# Fitting a minibinder to a bacterial SEFIR domain protein

How can a small protein grip a surface crowded with charge? The site considered here, on a bacterial SEFIR domain-containing protein, was mostly helical and rich in acidic side chains, with arginines and a few hydrophobic residues among them. A binder had to complement both kinds of charge while finding nonpolar surface to bury.

Target sequence: MNSKTIRRPKVFISYCWTSPEHEEWVLDLAIRLSEGNGIEVVLDKWDLKEGQDKYAFMESMVTSEEIDRVLIICDSGYQIKADKRTGGVGDETQIITPNVYSDTNQEKFIPIVAERDKEGNAFIPAYVKNRIYIDLSKEETFEENYETLLRNIMKAPKYKKPPLG

Starting binder, 64 residues: QSIYAQKQEVLPKQRELYRALRVLFLLIIRSDGPRAEAYRARQKEVAEELREKRRQMRALRRRQ

In silico complex, binder last:
């Protein structure tokens, strides 16, 4: 019984280095999760050390029992690379590959929509297309959806009973 | 006033709002009925202020 043991949730954020603006958006989310909510955040850009195998790093994060959730930041760059990898083309290391995704407990992954195109369509990789995602792309709904993300990360009971009281 | 200096005026306010929203979230999940509704109303006010700070930060980043 570990409901009384307090530890920081630990979250890995997988994102593509699509643009400086996107990288800053991801950084702001990471800062808010860590400084605002006390969540331990791991980023591949922050924590992948020079000389480390990028694929092994990603696989270790996805399979690690220390990582509670993996956030898949769905933007245009992420979708393009993930879908290319699904088709067996290219050697991409910025994204979680379809094989690693399919071999892992699906509850661990949270697809997050970071942006939409001009028609309002999200950039969701094929391998997560049928998953329920959290939409952080719209200013007017950001806070409501951020709370949904927090509840998932903290495993808050849907019947309003937090682990500690 | 430099872009850097303007960011340094906004960032502490933004971080304060993150902390307020954290406190409100914890209060909401421990409450029900009218108490939870009161915390939700305050949460909406803080969220609107945070949206304004985020807009300010985005504008400053575009000017860099």
């Amino acid at each position: 019984m570990n409901s009384k043991t307090i530890r920081r949730p630990k979250v890995f954020i997988s994102y593509c280095w699509t643009s400086p603006e996107h990288e800053e958006w991801v950084l702001d989310l990471a800062i808010r999760l860590s400084e605002g909510n006390g969540i331990e955040v791991v980023l591949d850009k922050w924590d992948l050390k020079e000389g480390q195998d990028k694929y092994a790093f990603m696989e270790s994060m996805v399979t690690s029992e220390e990582i509670d959730r993996v956030l898949i930041i769905c933007d245009s760059g992420y979708q393009i690379k993930a879908d290319k990898r699904t088709g067996g083309v290219g050697d991409e290391t910025q994204i979680i590959t379809p094989n690693v995704y399919s071999d892992t407990n699906q509850e661990k992954f949270i697809p997050i929509v970071a942006e939409r195109d001009k028609e309002g369509n999200a950039f969701i990789p094929a391998y997560v297309k049928n998953r329920i995602y959290i939409d952080l792309s719209k200013e007017e709904t950001f806070e409501e959806n951020y709370e949904t993300l927090l509840r998932n990360i903290m495993k808050a009971p849907k019947y309003k009973k937090p682990p500690l009281g | 006033q430099s872009i850097y200096a303007q960011k340094q005026e906004v960032l502490p306010k933004q971080r304060e709002l993150y902390r307020a929203l954290r406190v409100l979230f914890l209060l909401i999940i421990r409450s029900d009925g009218p108490r939870a509704e009161a915390y939700r109303a305050r949460q909406k006010e803080v969220a609107e202020e945070l949206r304004e700070k985020r807009r300010q930060m985005r504008a400053l980043r575009r000017r860099q």

The binder presented two helices to the site. Each candidate was compared with the baseline, the best design up to that point. All structures and shifts in binding were computed, and none was checked by experiment.

## 1. Q1M

The binder's first residue, Q1, lay in a loop without lasting contact with the target. Replacing it with methionine left predicted affinity essentially unchanged. M1 found no partner either, and the baseline stood.

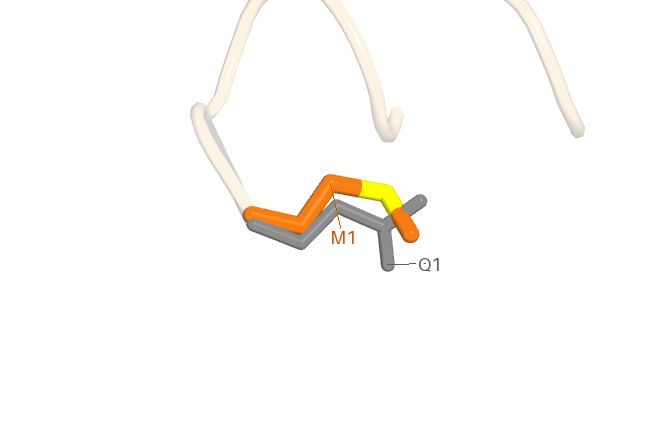
Q1M, with the old binder superimposed on the new pose and no target residue in range; close-ups show old side chains in gray, new ones in orange and target residues in blue. In every panel, a dashed line is a polar contact in that particular model; the text counts only contacts that most of the models share.

## 2. R58F

R58, in the binder's second helix, formed a salt bridge with target E139. With phenylalanine there, the candidate was less likely to bind, by the model, and was dropped. It could not be placed reliably on the target. An aromatic ring cannot replace an ion pair, which may explain the loss.

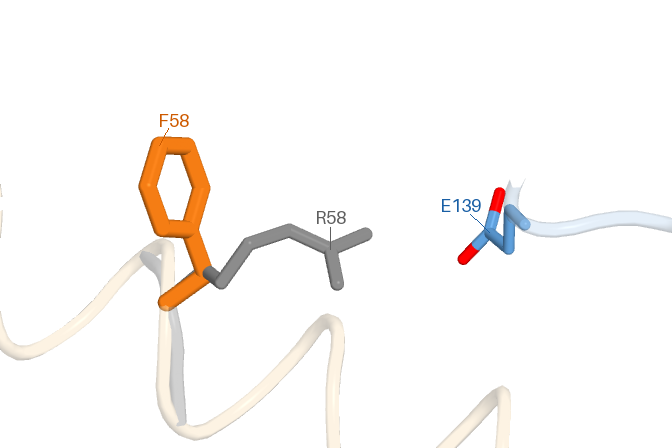
R58F, overlaid on the earlier pose beside target E139.

## 3. L50Y

L50, also in the second helix, only grazed target R32 and E143. Tyrosine brought a large predicted loss and was rejected. No dependable pose emerged, so the cause was uncertain, but a long, rigid ring may not have fitted the space that leucine occupied.

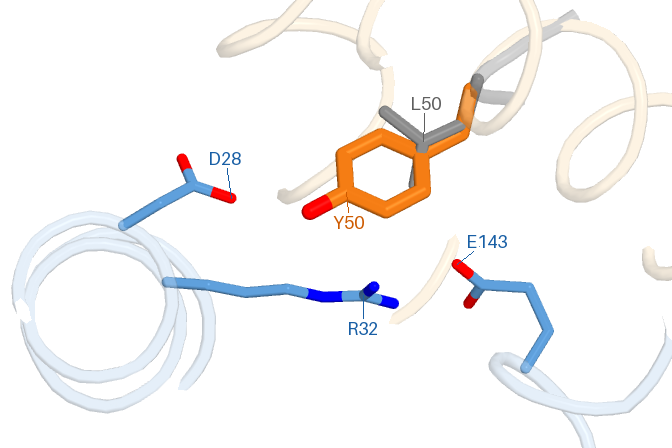
L50Y, overlaid on the earlier pose near target D28, R32 and E143.

## 4. R55A

Binder R55 lay against target E139 and formed a salt bridge with it. Cutting it back to alanine was predicted to be harmless, though no improvement, so R55 stayed. A55 lost the contact, but binder R54 paired with E139 instead. Neighboring arginines apparently could cover for one another.

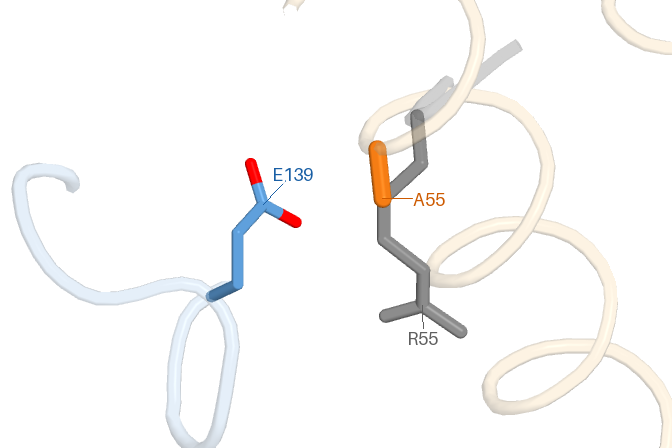
R55A and target E139.

## 5. R54Q

R54, in the second helix, touched target F142 and sat close to the like charge of target R32. Glutamine was predicted to strengthen binding, and this candidate became the baseline.

Q54 rested against target D28. Binder Y18 gained contact with target I31 and E35, and binder L21 with target R32. Removing a positive charge near R32 plausibly eased repulsion and let the helices settle differently. The gain came even though binder Y18 and Q43 lost their hydrogen bonds to target D28 and E147, respectively.

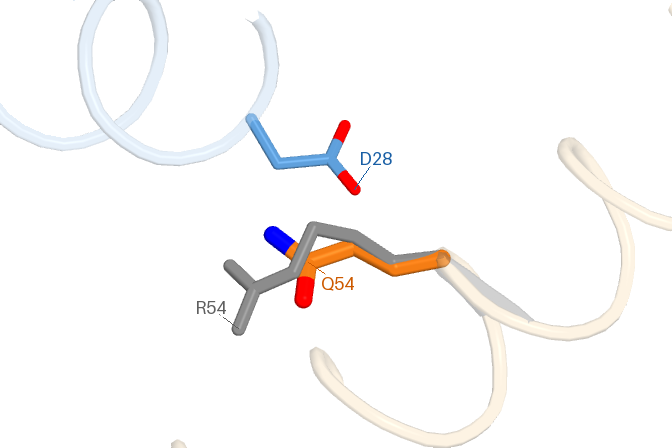
R54Q and target D28, with the old binder superimposed on the new pose.

## 6. Q54Y

The new Q54, lying against target D28, was next changed to tyrosine. Predicted affinity decreased, so glutamine remained. Y54 kept the D28 contact and added a hydrogen bond to its backbone, but binder L21 came away from target R32. Neutrality alone was evidently insufficient, and the ring's bulk may have disturbed nearby packing.

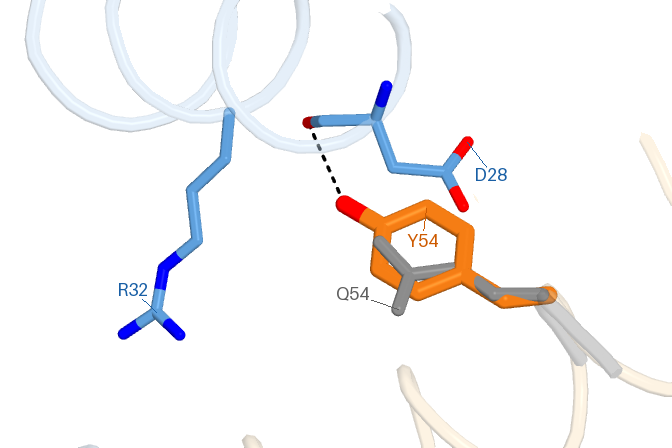
Q54Y with target D28 and R32.

## 7. A59R

A59, late in the second helix, had no regular partner on the target. Arginine made no appreciable predicted difference and was not kept. R59 also stayed clear of the target, suggesting that extra positive charge did little without an acid in reach.

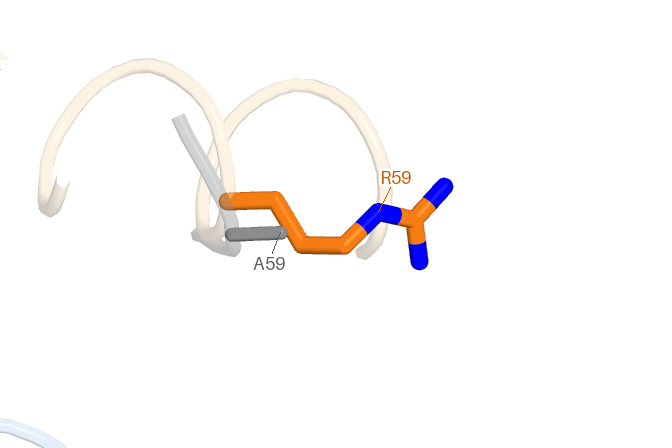
A59R, with no target residue near enough to draw.

## 8. L21I

L21, in the binder's first helix, leaned on target R32. Its isomer isoleucine was about as likely to bind, by the model, and leucine was retained. I21 touched target G36 instead, while binder R51 came near the like charge of R32. The position seemed to tolerate either aliphatic shape.

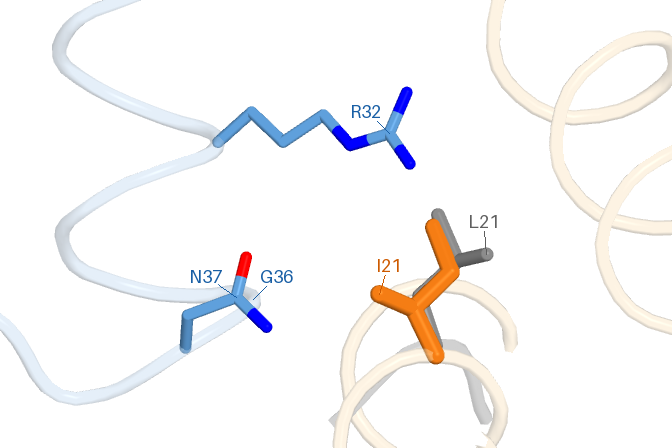
L21I among target R32, G36 and N37.

## 9. Y18L

From the first helix, Y18 covered target I31, R32, E35 and G36. Leucine gave a predicted gain and was carried forward alongside Q54. L18 still met R32, E35 and G36. Tyrosine had already lost its hydrogen bond to target D28, so a compact hydrophobic side chain may have suited this stretch better, although the contacts alone did not show why.

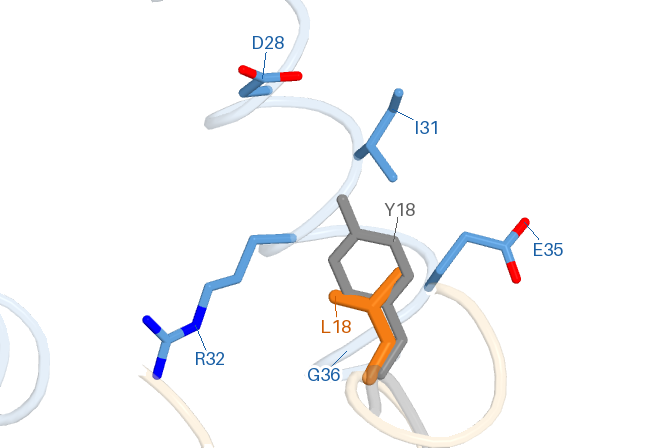
Y18L with target D28, I31, R32, E35 and G36.

## 10. R51E

R51, in the second helix, bridged to target E139 and E143. Reversing its charge with glutamate sharply decreased predicted affinity, and the mutation was discarded. The binder adopted another pose, in which E51 had no stable target contact. A carboxylate facing these acids would have exchanged attraction for repulsion, the likely cause.

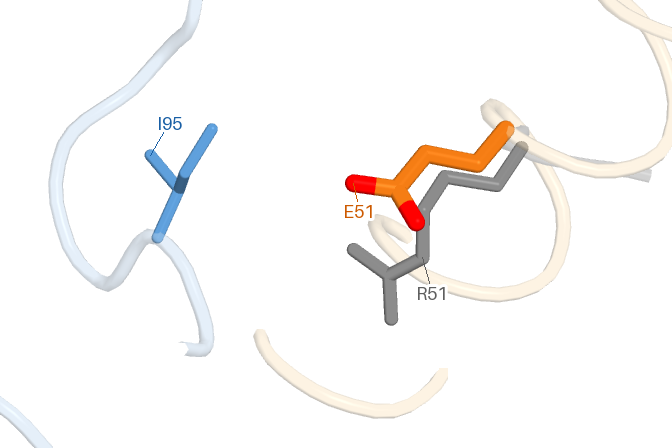
R51E and target I95, with the old binder superimposed on the new pose.

## 11. Q1M

Methionine was tried again at the unengaged Q1, now on the baseline carrying L18 and Q54. It was predicted to be neutral and was not adopted. M1 remained off the interface. Binder R51 lost its salt bridge to target E139, without evident cost.

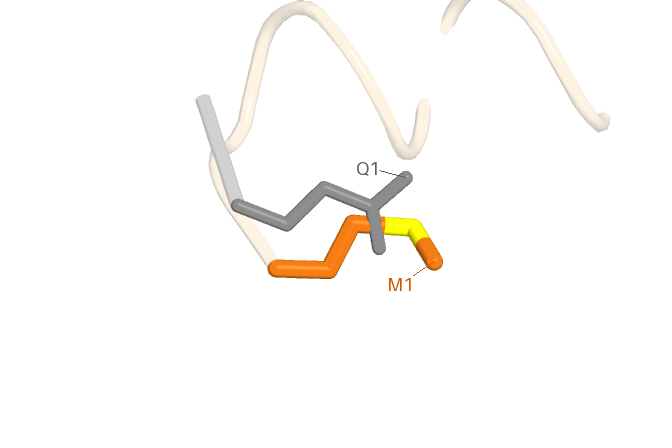
Q1M, with no target residue close enough to appear.

## 12. R22M

R22, in the first helix, lay along target G36 and N37, and its backbone hydrogen-bonded to that of G36. Methionine was predicted to weaken binding greatly, so arginine stayed. The binder moved, bringing M22 against target F109 and Y127. Because methionine has the same backbone groups, the arginine side chain probably helped hold the original arrangement, perhaps by suiting that polar surface better.

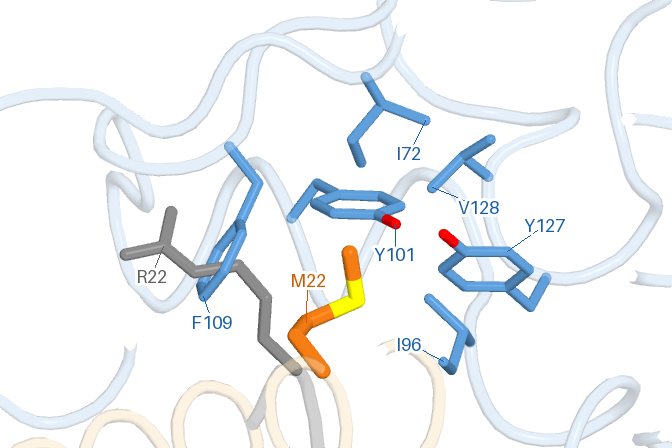
R22M near target I96, Y101, F109 and Y127, with the old binder superimposed on the new pose.

## 13. A59R

A59, still without a target partner, was again changed to arginine. Predicted affinity held level, and the baseline was kept. R59 made no persistent contact. A salt bridge appeared between binder R62 and target E21 but brought no discernible benefit.

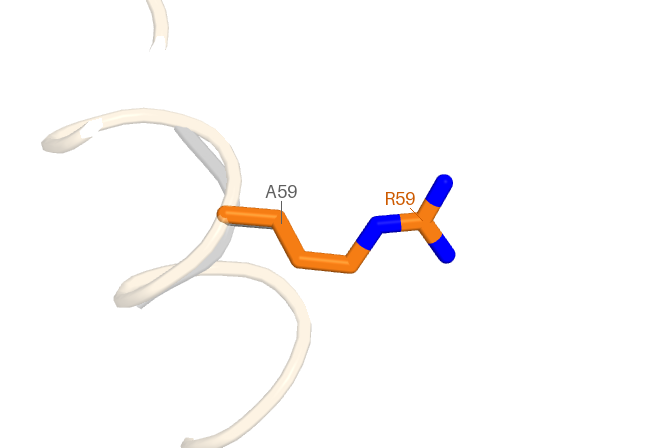
A59R, with no target residue within drawing distance.

## 14. Q54R

Binder Q54, beside target D28, was reverted to arginine. The reversion was predicted to be harmful and was set aside. R54 formed a salt bridge with D28 and a hydrogen bond to its backbone, while binder R61 lost its salt bridge to target E24. An attractive new ion pair thus did not guarantee a better design. Taken with the tyrosine result, this suggested that the position preferred a moderately sized, neutral side chain.

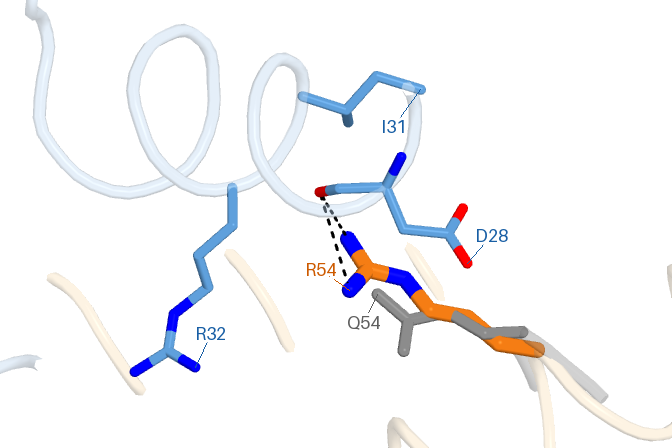
Q54R with target D28, I31 and R32.

## 15. R15K

By now R15, in the first helix, only brushed target E35. Lysine produced neither a predicted gain nor a loss, so R15 remained. K15 kept the charge and the same glancing contact, which probably explained the indifference.

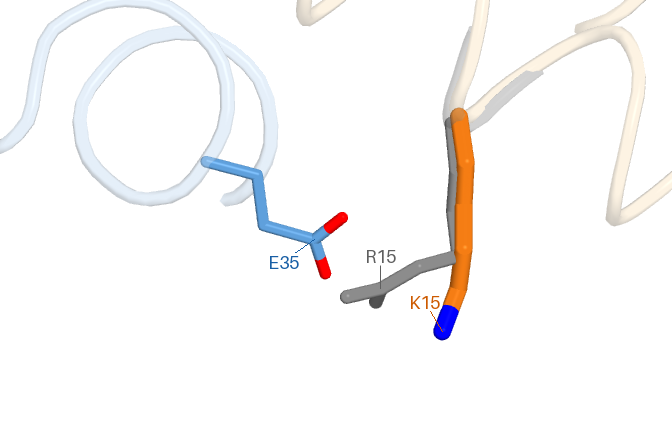
R15K and target E35.

## 16. F25V

F25, in the first helix, rested on target L150. With valine, the candidate was far less likely to bind, by the model, and was rejected. V25 merely skimmed target G36 and N37. Binder L18 lost contact with target R32 and G36, and binder A47 with target E143. Valine was presumably too short to reach the hydrophobic patch, loosening both helices.

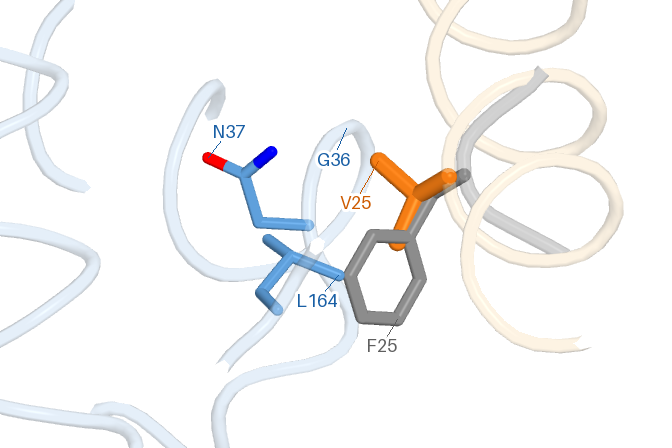
F25V with target G36, N37 and L164, the old binder superimposed on the new pose.

## 17. A47G

A47, in the second helix, pressed its methyl group against target E143. Glycine was predicted to be helpful and entered the baseline. G47 only lightly touched target R32 and E143, but binder F25, R40 and L50 gained packing against target N37, E147 and R32, respectively. Binder L18 lost its contact with target G36, and binder R51 its packing against E139. Glycine usually destabilizes a helix, but here removing the methyl may have allowed a closer approach.

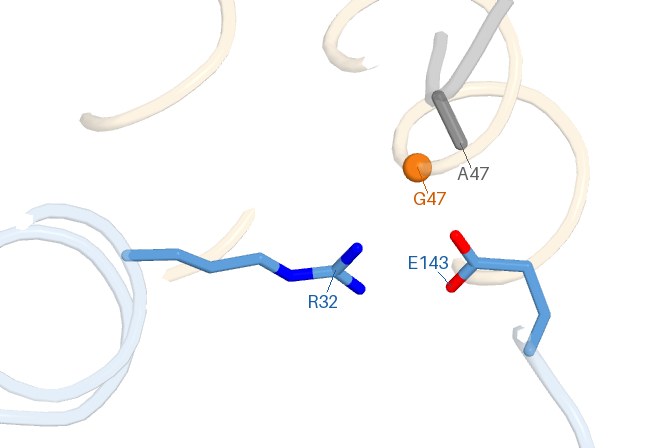
A47G with target R32 and E143.

## The resulting design

The best design combined Y18L, A47G and R54Q. It was much more likely to bind than the start, by the model, and its interface was predicted with confidence.

Final sequence: QSIYAQKQEVLPKQRELLRALRVLFLLIIRSDGPRAEAYRARQKEVGEELREKQRQMRALRRRQ

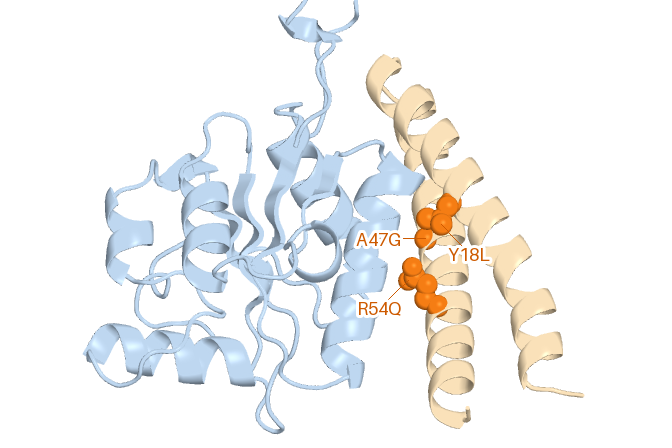
The final complex, with the target in pale blue, the binder in pale orange and side chains differing from the start as orange spheres.

## What the predictions favored

On the binder's first helix, the predictions favored hydrophobic side chains of the right size: leucine at 18 against target I31, R32 and E35, leucine or isoleucine at 21, and phenylalanine at 25 reaching target L150 and M154. They also favored arginine at 22, beside target G36 to G38.

On the second helix, they favored arginine at 51, facing target E139 and E143, and at 58, which finally paired with target D28. Binder R40 bridged to target E147 but was never varied. Near target R32, restraint was preferred: glycine at 47, leucine at 50 and neutral glutamine at 54. The changes tried at binder positions 1, 15, 55 and 59 mattered little.

The predictions argued against aromatic rings at binder positions 50, 54 and 58, arginine at 54, an acid at 51, methionine at 22 and a short side chain at 25.